# Reading a nanobody interface with an Hpt domain

The target is an Hpt domain-containing protein from a Bacteroidota bacterium, and the binder is a nanobody (VHH). All structures and verdicts on binding here come from computation, not experiment.

Target sequence: MADNYSNKTVSNLFYLNELAKGDPDFVKEMIDIFLVDNKEEIQVLEKSIQNQDYLSIKEIAHKMKSTVAFVGIDKLIENELGEIERLTLDKSEIQKIEGLFVKVKDICQKAAEELKPKLEILEE

Starting nanobody: QVQLVESGGGLVQAGGSLRLSCAASGFDFDLSVTWWYRQAPGKEREWVAAIFNGFGFTWYADSVKGRFTISRDNAKNTVYLQMNSLKPEDTAVYYCNVVRPLSEGSVDDYWGQGTQVTVSA

Predicted starting complex, target first:
């Protein structure tokens, strides 16, 4: 059994709370922005891997290293994102990139599952 | 040495425009939120605009929507506040505030020294 993060909370809101000056309405908006952007990043990264578009893979992996930090999952996947980015320079390691992407996708999906209910708890 | 330098303030007639700059050194904006606050004499400090730098998303207080535009130049680590259709009630000291996460679960919260904007009738 490889690393199994399904039994633990992977995300936290410490940084978003500080960035939002403790205002829960801004935290809610920032969570929604992250969820929309991260879902798109994962979809584009997956398609770029399928197409062996190494420039796109590099650009998305690079951007994601910054954006995943806002919900506290950077320590879980920053090495994988960095290695994905590095391997694009070799232009021959698509299977290894795919393997690293599996963990990136899994951790991002778990974070999304954890964060979506927090949007529903906050009343409009 | 983290520093924020605000510039672009001054005296302007009502209906005029100014562009404020907030230039950062010593860190990268990509993981931060930049807030513009203002404080008029005898009033509480209030936010007017913010930009979530890593995503490019922007927010505005109702009093400035449609008149103020916040933007960023990541190559220069600079955030701008374009202020159009200025009114006397926009008169205040304007402050740049940058909040960024650090490793280990802590944050940096930096404030500039402020730049005066005066809008005459």
């Amino acid at each position: 059994m490889a690393d199994n993060y399904s039994n633990k909370t992977v995300s936290n809101l410490f940084y978003l709370n500080e960035l939002a000056k403790g205002d829960p309405d801004f935290v809610k908006e920032m969570i929604d922005i992250f969820l929309v952007d991260n879902k798109e990043e994962i979809q584009v990264l997956e398609k770029s891997i399928q197409n062996q578009d190494y420039l796109s893979i590099k650009e998305i992996a690079h951007k994601m290293k910054s954006t995943v930090a806002f919900v506290g999952i950077d320590k879980l996947i920053e090495n994988e994102l960095g290695e994905i980015e590095r391997l694009t320079l070799d232009k021959s390691e698509i299977q290894k990139i795919e393997g690293l992407f599996v963990k990136v996708k899994d951790i991002c999906q778990k974070a999304a599952e954890e964060l979506k209910p927090k949007l529903e708890i906050l009343e409009e | 040495q983290v520093q924020l330098v605000e510039s672009g303030g001054g005296l302007v007639q009502a209906g005029g425009s100014l562009r404020l700059s907030c230039a950062a050194s010593g860190f990268d904006f990509d993981l931060s939120v930049t807030w513009w606050y203002r404080q008029a004499p005898g009033k509480e400090r209030e936010w007017v605009a913010a930009i979530f730098n890593g995503f490019g998303f922007t927010w505005y207080a109702d009093s400035v929507k449609g008149r103020f535009t916040i933007s960023r130049d990541n190559a220069k680590n600079t955030v701008y506040l374009q202020m159009n259709s200025l009114k006397p009630e926009d008169t205040a000291v304007y402050y740049c505030n940058v909040v960024r996460p650090l490793s280990e679960g802590s944050v940096d919260d930096y404030w500039g020294q402020g730049t005066q904007v005066t809008v005459s009738a």

Numbering runs sequentially along each chain, without an antibody numbering scheme. In the starting model, the binder's CDR3 loop lies along target Tyr15, Glu18, Leu19 and Lys21. CDR1 reaches Leu19 through Phe26, as well as Ser66 and Phe70, while the aromatic rings of CDR2 cover a largely nonpolar helical surface including Met30, Ile33 and Phe70. Each variant is compared with the parent sequence, meaning the best design so far.

## The flanks of CDR3

What happens when N97Y and V107Y put tyrosines on both sides of CDR3?

Result: The pair is predicted to be strongly deleterious. In the parent, Asn97 hydrogen-bonds to target Lys21 and Val107 rests against Tyr15 and Glu18. The variant has no reliable modelled pose, so crowding is only a guess, and neither mutation can be singled out.

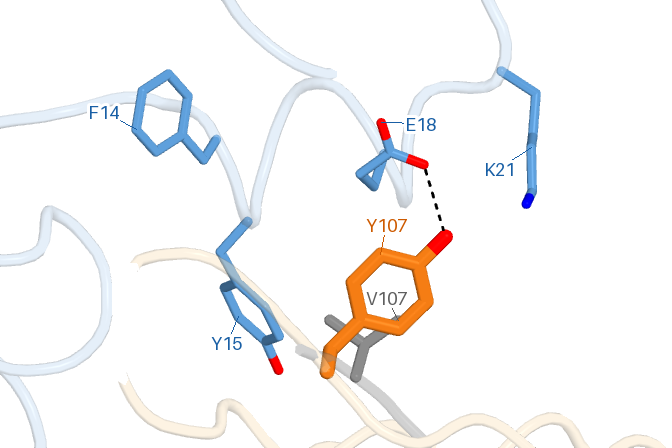
V107Y near target Phe14, Tyr15, Glu18 and Lys21, with the old side chain gray, the new one orange and the target's residues blue. These views use one predicted model apiece and draw its polar contacts as dashes; the discussion ignores those that don't recur across predictions.

Does V99I, a small enlargement in CDR3, matter?

Result: It is predicted to be neutral, and the parent stays. Isoleucine keeps valine's contact with target Leu19 and adds Glu18, while binder Pro101 also reaches Leu19. The extra carbon seems to fit without adding much.

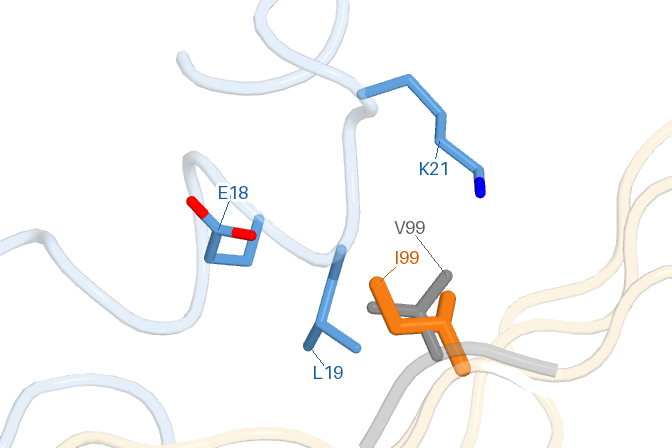
V99I beside target Glu18, Leu19 and Lys21.

## The edge of CDR1 and the middle of CDR3

How does D30S, which removes a charge from CDR1, fare?

Result: The prediction is deleterious. Asp30 only grazes target Ser66 and Phe70, and serine grazes Ser66 alone. Binder Trp59 also loses its hydrogen bond to Glu29, so the effect may be indirect.

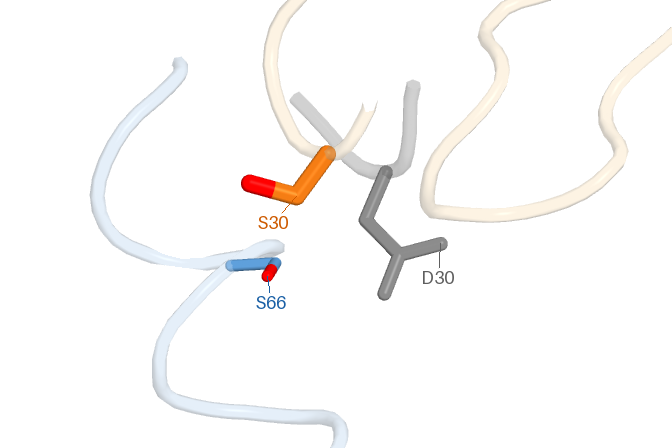
D30S near target Ser66.

What comes of giving CDR3 a new side chain with G105N?

Result: This mutation is predicted to be beneficial and joins the parent sequence. Asparagine preserves glycine's backbone hydrogen bond to target Tyr15 and additionally leans on Phe14. An amide can lie against an aromatic ring while staying partly solvated, which may explain the gain.

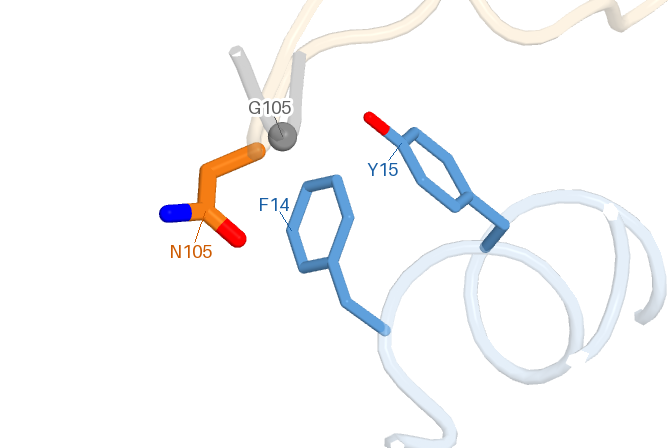
G105N beside target Phe14 and Tyr15.

What about two more rings in CDR3, S103F and S106Y?

Result: Together they are predicted to be neutral and are not kept. Like the serines, Phe103 merely brushes target Tyr15, and Tyr106 brushes Phe14 and Tyr15. The added bulk apparently buries little surface.

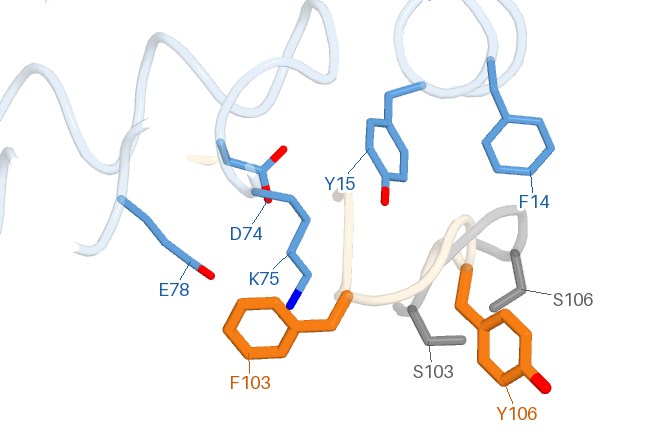
S103F and S106Y with target Phe14, Tyr15, Asp74, Lys75 and Glu78.

What does P101R, a positive charge in CDR3, do?

Result: It is predicted to be deleterious. Arginine retains proline's contact with target Tyr15 and forms a salt bridge with Asp74. However, binder Trp35 and Trp59 lose their hydrogen bonds to Leu19 and Glu29, and Phe55 leaves Asp37. Proline's rigidity may help seat the whole binder.

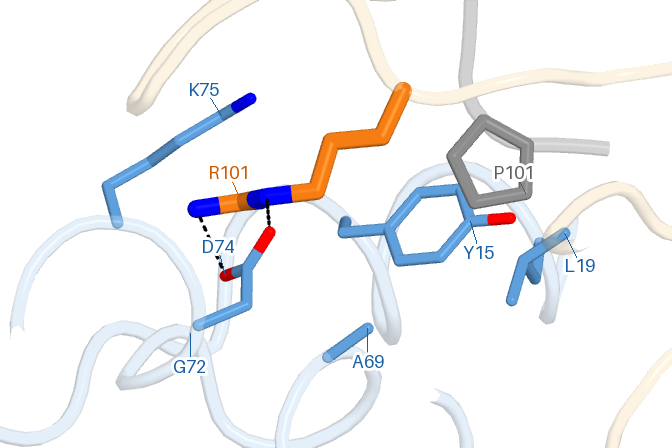
P101R among target Tyr15, Leu19, Asp74 and Lys75.

## Across the CDR loops

How do the smaller side chains of F57I in CDR2 and N105S in CDR3 compare?

Result: The combination is predicted to be deleterious. Ile57 still meets target Ile33, as phenylalanine does, but Ser105 lacks asparagine's packing on Phe14 and its backbone hydrogen bond to Tyr15. That fits the earlier gain from Asn105, although F57I may also contribute.

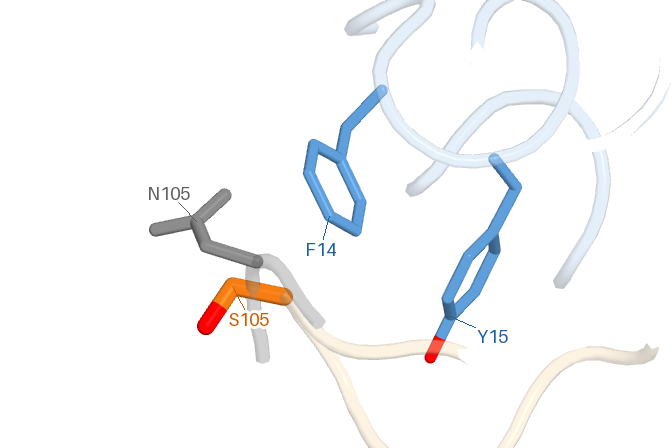
N105S beside target Phe14 and Tyr15.

What follows from S32G in CDR1?

Result: A strongly deleterious effect is predicted. Ser32 hardly touches target Phe70, whereas glycine ends up grazing Tyr15 in a shifted pose. Binder Val33 gains Phe70 and Val99 gains a backbone hydrogen bond to Tyr15. Trp35 now packs against Leu19 but loses its hydrogen bond there, along with Ala20 and Lys21. Serine may help shape the loop.

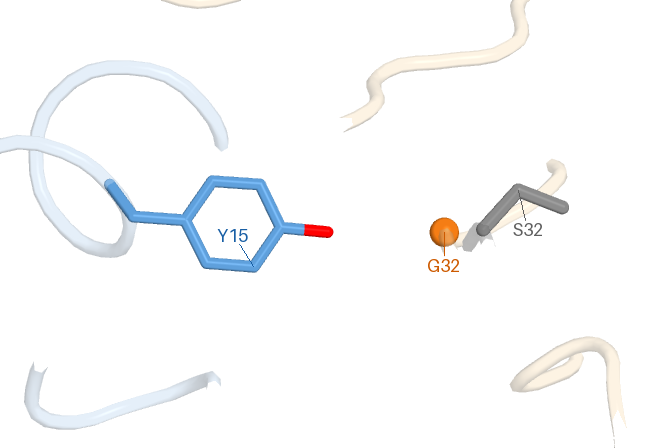
S32G near target Tyr15, with the old binder laid onto the new pose.

And S32V in CDR1, together with F52I in CDR2?

Result: This variant is also predicted to be strongly deleterious. Val32 makes no lasting target contact, and Ile52 keeps Met30 and Phe70 but gives up Ile33. The hydrogen bond from binder Trp59 to Glu29 disappears, as does Asn105's packing on Phe14. Altered loop shape, reduced packing or both could be responsible.

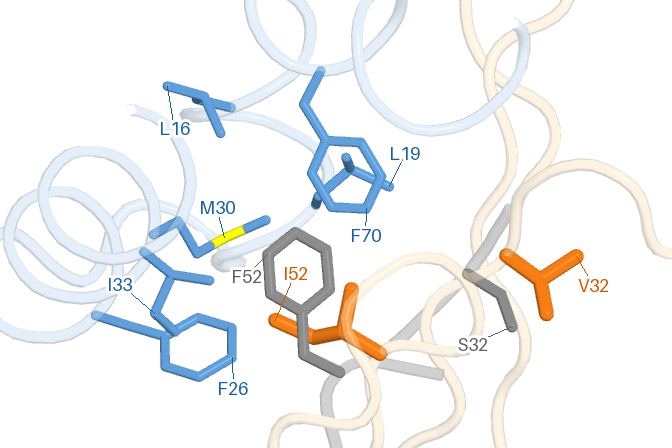
F52I and S32V with target Leu16, Leu19, Phe26, Met30, Ile33 and Phe70.

How is a negative charge in CDR3, S106D, received?

Result: Its predicted effect is neutral, leaving the parent unchanged. Aspartate skims target Phe14 and Tyr15 just as serine and tyrosine do, suggesting an exposed, tolerant position.

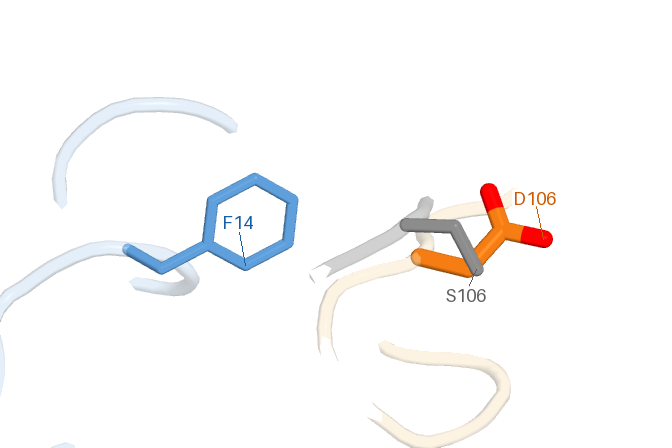
S106D near target Phe14.

What if F52L in CDR2 accompanies S103G in CDR3?

Result: The pair is predicted to be deleterious. Leu52 holds target Phe70 but loses Met30 and Ile33, and binder Leu31 leaves Ser66. Gly103 forms a backbone hydrogen bond to Tyr15, which serine only brushes. Reduced packing at position 52 is a plausible cause, though neither mutation is isolated.

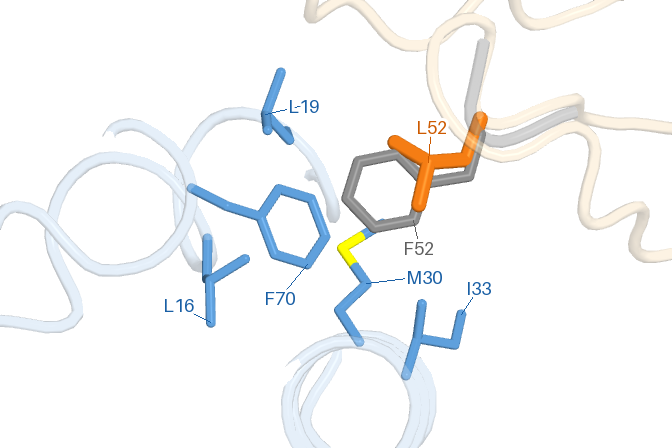
F52L facing target Leu16, Leu19, Met30, Ile33 and Phe70.

## Rings in CDR2 and CDR1

How does F55H, a more polar ring in CDR2, behave?

Result: It is predicted to be strongly deleterious. Phe55 nestles among target Ile33, Phe34, Asp37, Thr67 and Phe70, and histidine trades that packing for a hydrogen bond to Asp37. Binder Leu31 also loses Ser66, and Trp59 loses Ile33 and its bond to Glu29. This site appears to need hydrophobic surface.

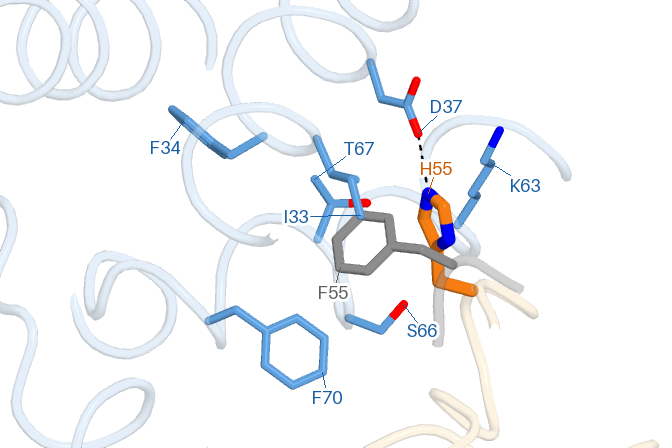
F55H among target Ile33, Phe34, Asp37, Thr67 and Phe70.

What is the effect of W35N in CDR1?

Result: Here too the prediction is strongly deleterious. Trp35 hydrogen-bonds to the backbone of target Leu19 and covers Ala20, Lys21 and Phe26, while asparagine holds no stable contact. The binder shifts: Trp47, Asn97 and Asn105 lose Phe26, Lys21 and Phe14, respectively. New hydrogen bonds from binder Glu104 and Asn105 to Asn12, and packing of Phe52 on Phe26, apparently cannot compensate.

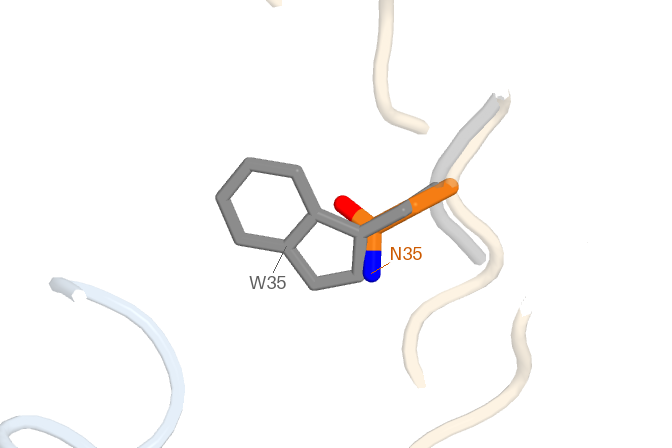
W35N with the old binder laid onto the new pose and no target residue close enough to be drawn.

## CDR2 and the neighbouring loops

What does G54F do to CDR2?

Result: The mutation is predicted to be beneficial and is carried forward with G105N. Glycine scarcely reaches target Phe70, whereas phenylalanine lies against Lys63, Ser66, Thr67 and Phe70. The ring probably buries helical surface that glycine leaves open.

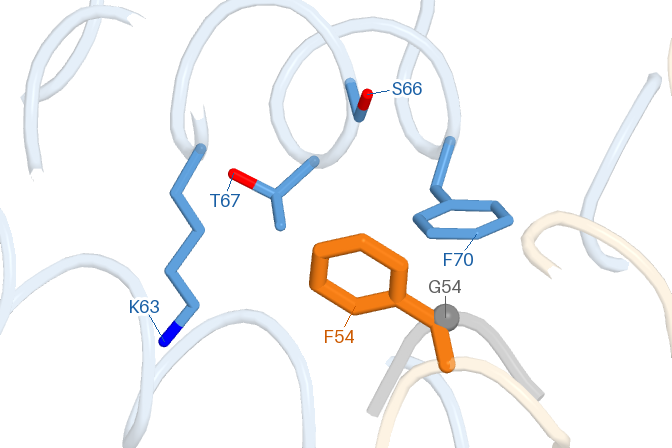
G54F against target Lys63, Ser66, Thr67 and Phe70.

How do F29L in CDR1 and F52W in CDR2 fare together?

Result: They are predicted to be beneficial, and both enter the parent sequence. Neither residue at binder position 29 steadily touches the target. Trp52 keeps Met30, Ile33 and Phe70 and extends to Leu16 and Leu19. Fuller hydrophobic packing would fit the poorer variants carrying Ile52 or Leu52, but F29L could share the credit.

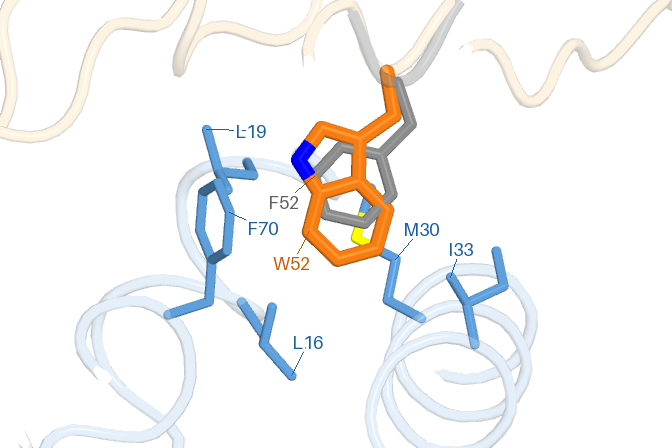
F52W among target Leu16, Leu19, Met30, Ile33 and Phe70.

Does F55W in CDR2 make a difference?

Result: The swap is predicted to be neutral, so Phe55 remains. Both rings contact target Ile33, Asp37, Thr67 and Phe70. Unlike histidine, either seems to supply enough nonpolar surface.

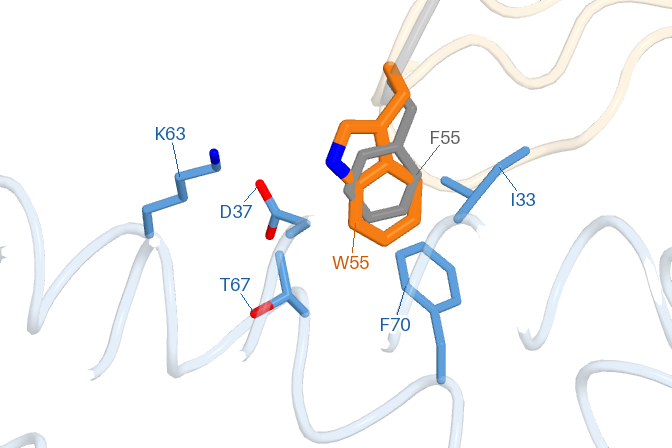
F55W beside target Ile33, Asp37, Lys63, Thr67 and Phe70.

What about enlarging two valines, with V33L in CDR1 and V107F in CDR3?

Result: This variant is predicted to be deleterious. Leu33 keeps target Leu19 and adds Met30. Phe107 keeps Glu18 but exchanges Tyr15 for Phe14, and binder Val99 loses Lys21. The extra bulk may disturb the fit, though the contacts do not show which mutation is responsible.

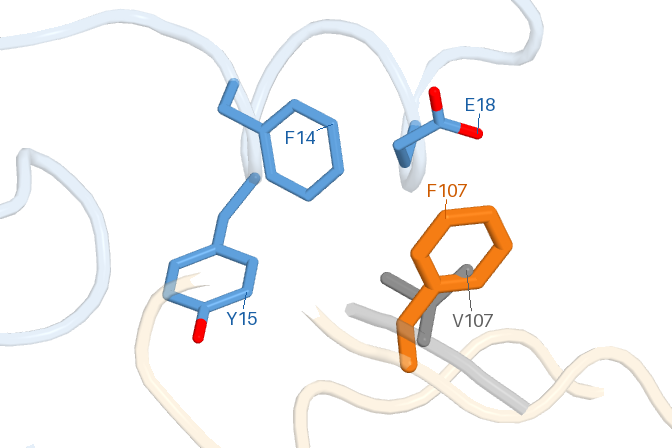
V107F beside target Phe14, Tyr15 and Glu18.

## What the target wants

The best design carries F29L, F52W, G54F and G105N. It is predicted to be far better than the start, and its interface is modelled with confidence.

Final nanobody: QVQLVESGGGLVQAGGSLRLSCAASGFDLDLSVTWWYRQAPGKEREWVAAIWNFFGFTWYADSVKGRFTISRDNAKNTVYLQMNSLKPEDTAVYYCNVVRPLSENSVDDYWGQGTQVTVSA

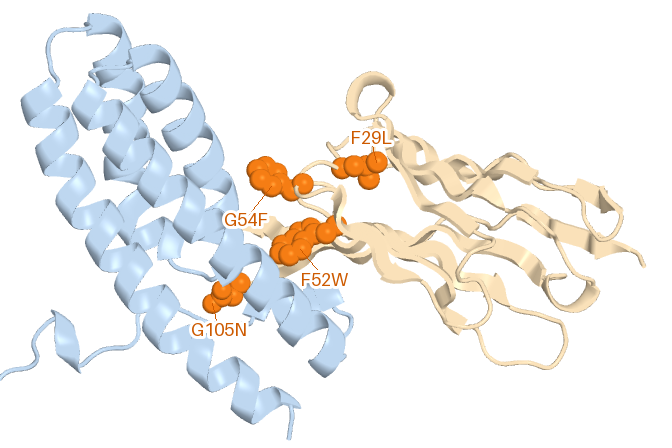
The final complex, with the target pale blue, the binder pale orange and side chains that differ from the start as orange spheres.

The predictions favor large hydrophobic rings in CDR2: Trp52 between target Leu16, Leu19, Met30, Ile33 and Phe70, Phe54 along Lys63 to Phe70, and phenylalanine or tryptophan at position 55. Binder Phe57 and Trp59 complete that surface.

They also favor Trp35, which combines packing with a hydrogen bond to the target's Leu19 backbone, beside binder Asn97 and Asp109 holding Lys21. CDR3 does best with Pro101 against target Tyr15, Asn105 against Phe14, and valine or isoleucine at position 99. Position 106 tolerates varied chemistry.

The models argue against replacing binder Asp30 or Ser32, despite their slight contact, and against trading hydrophobic packing or loop rigidity for a polar bond. More tentatively, since the evidence comes from paired mutations, they disfavor aliphatic residues at position 52 and rings at position 107.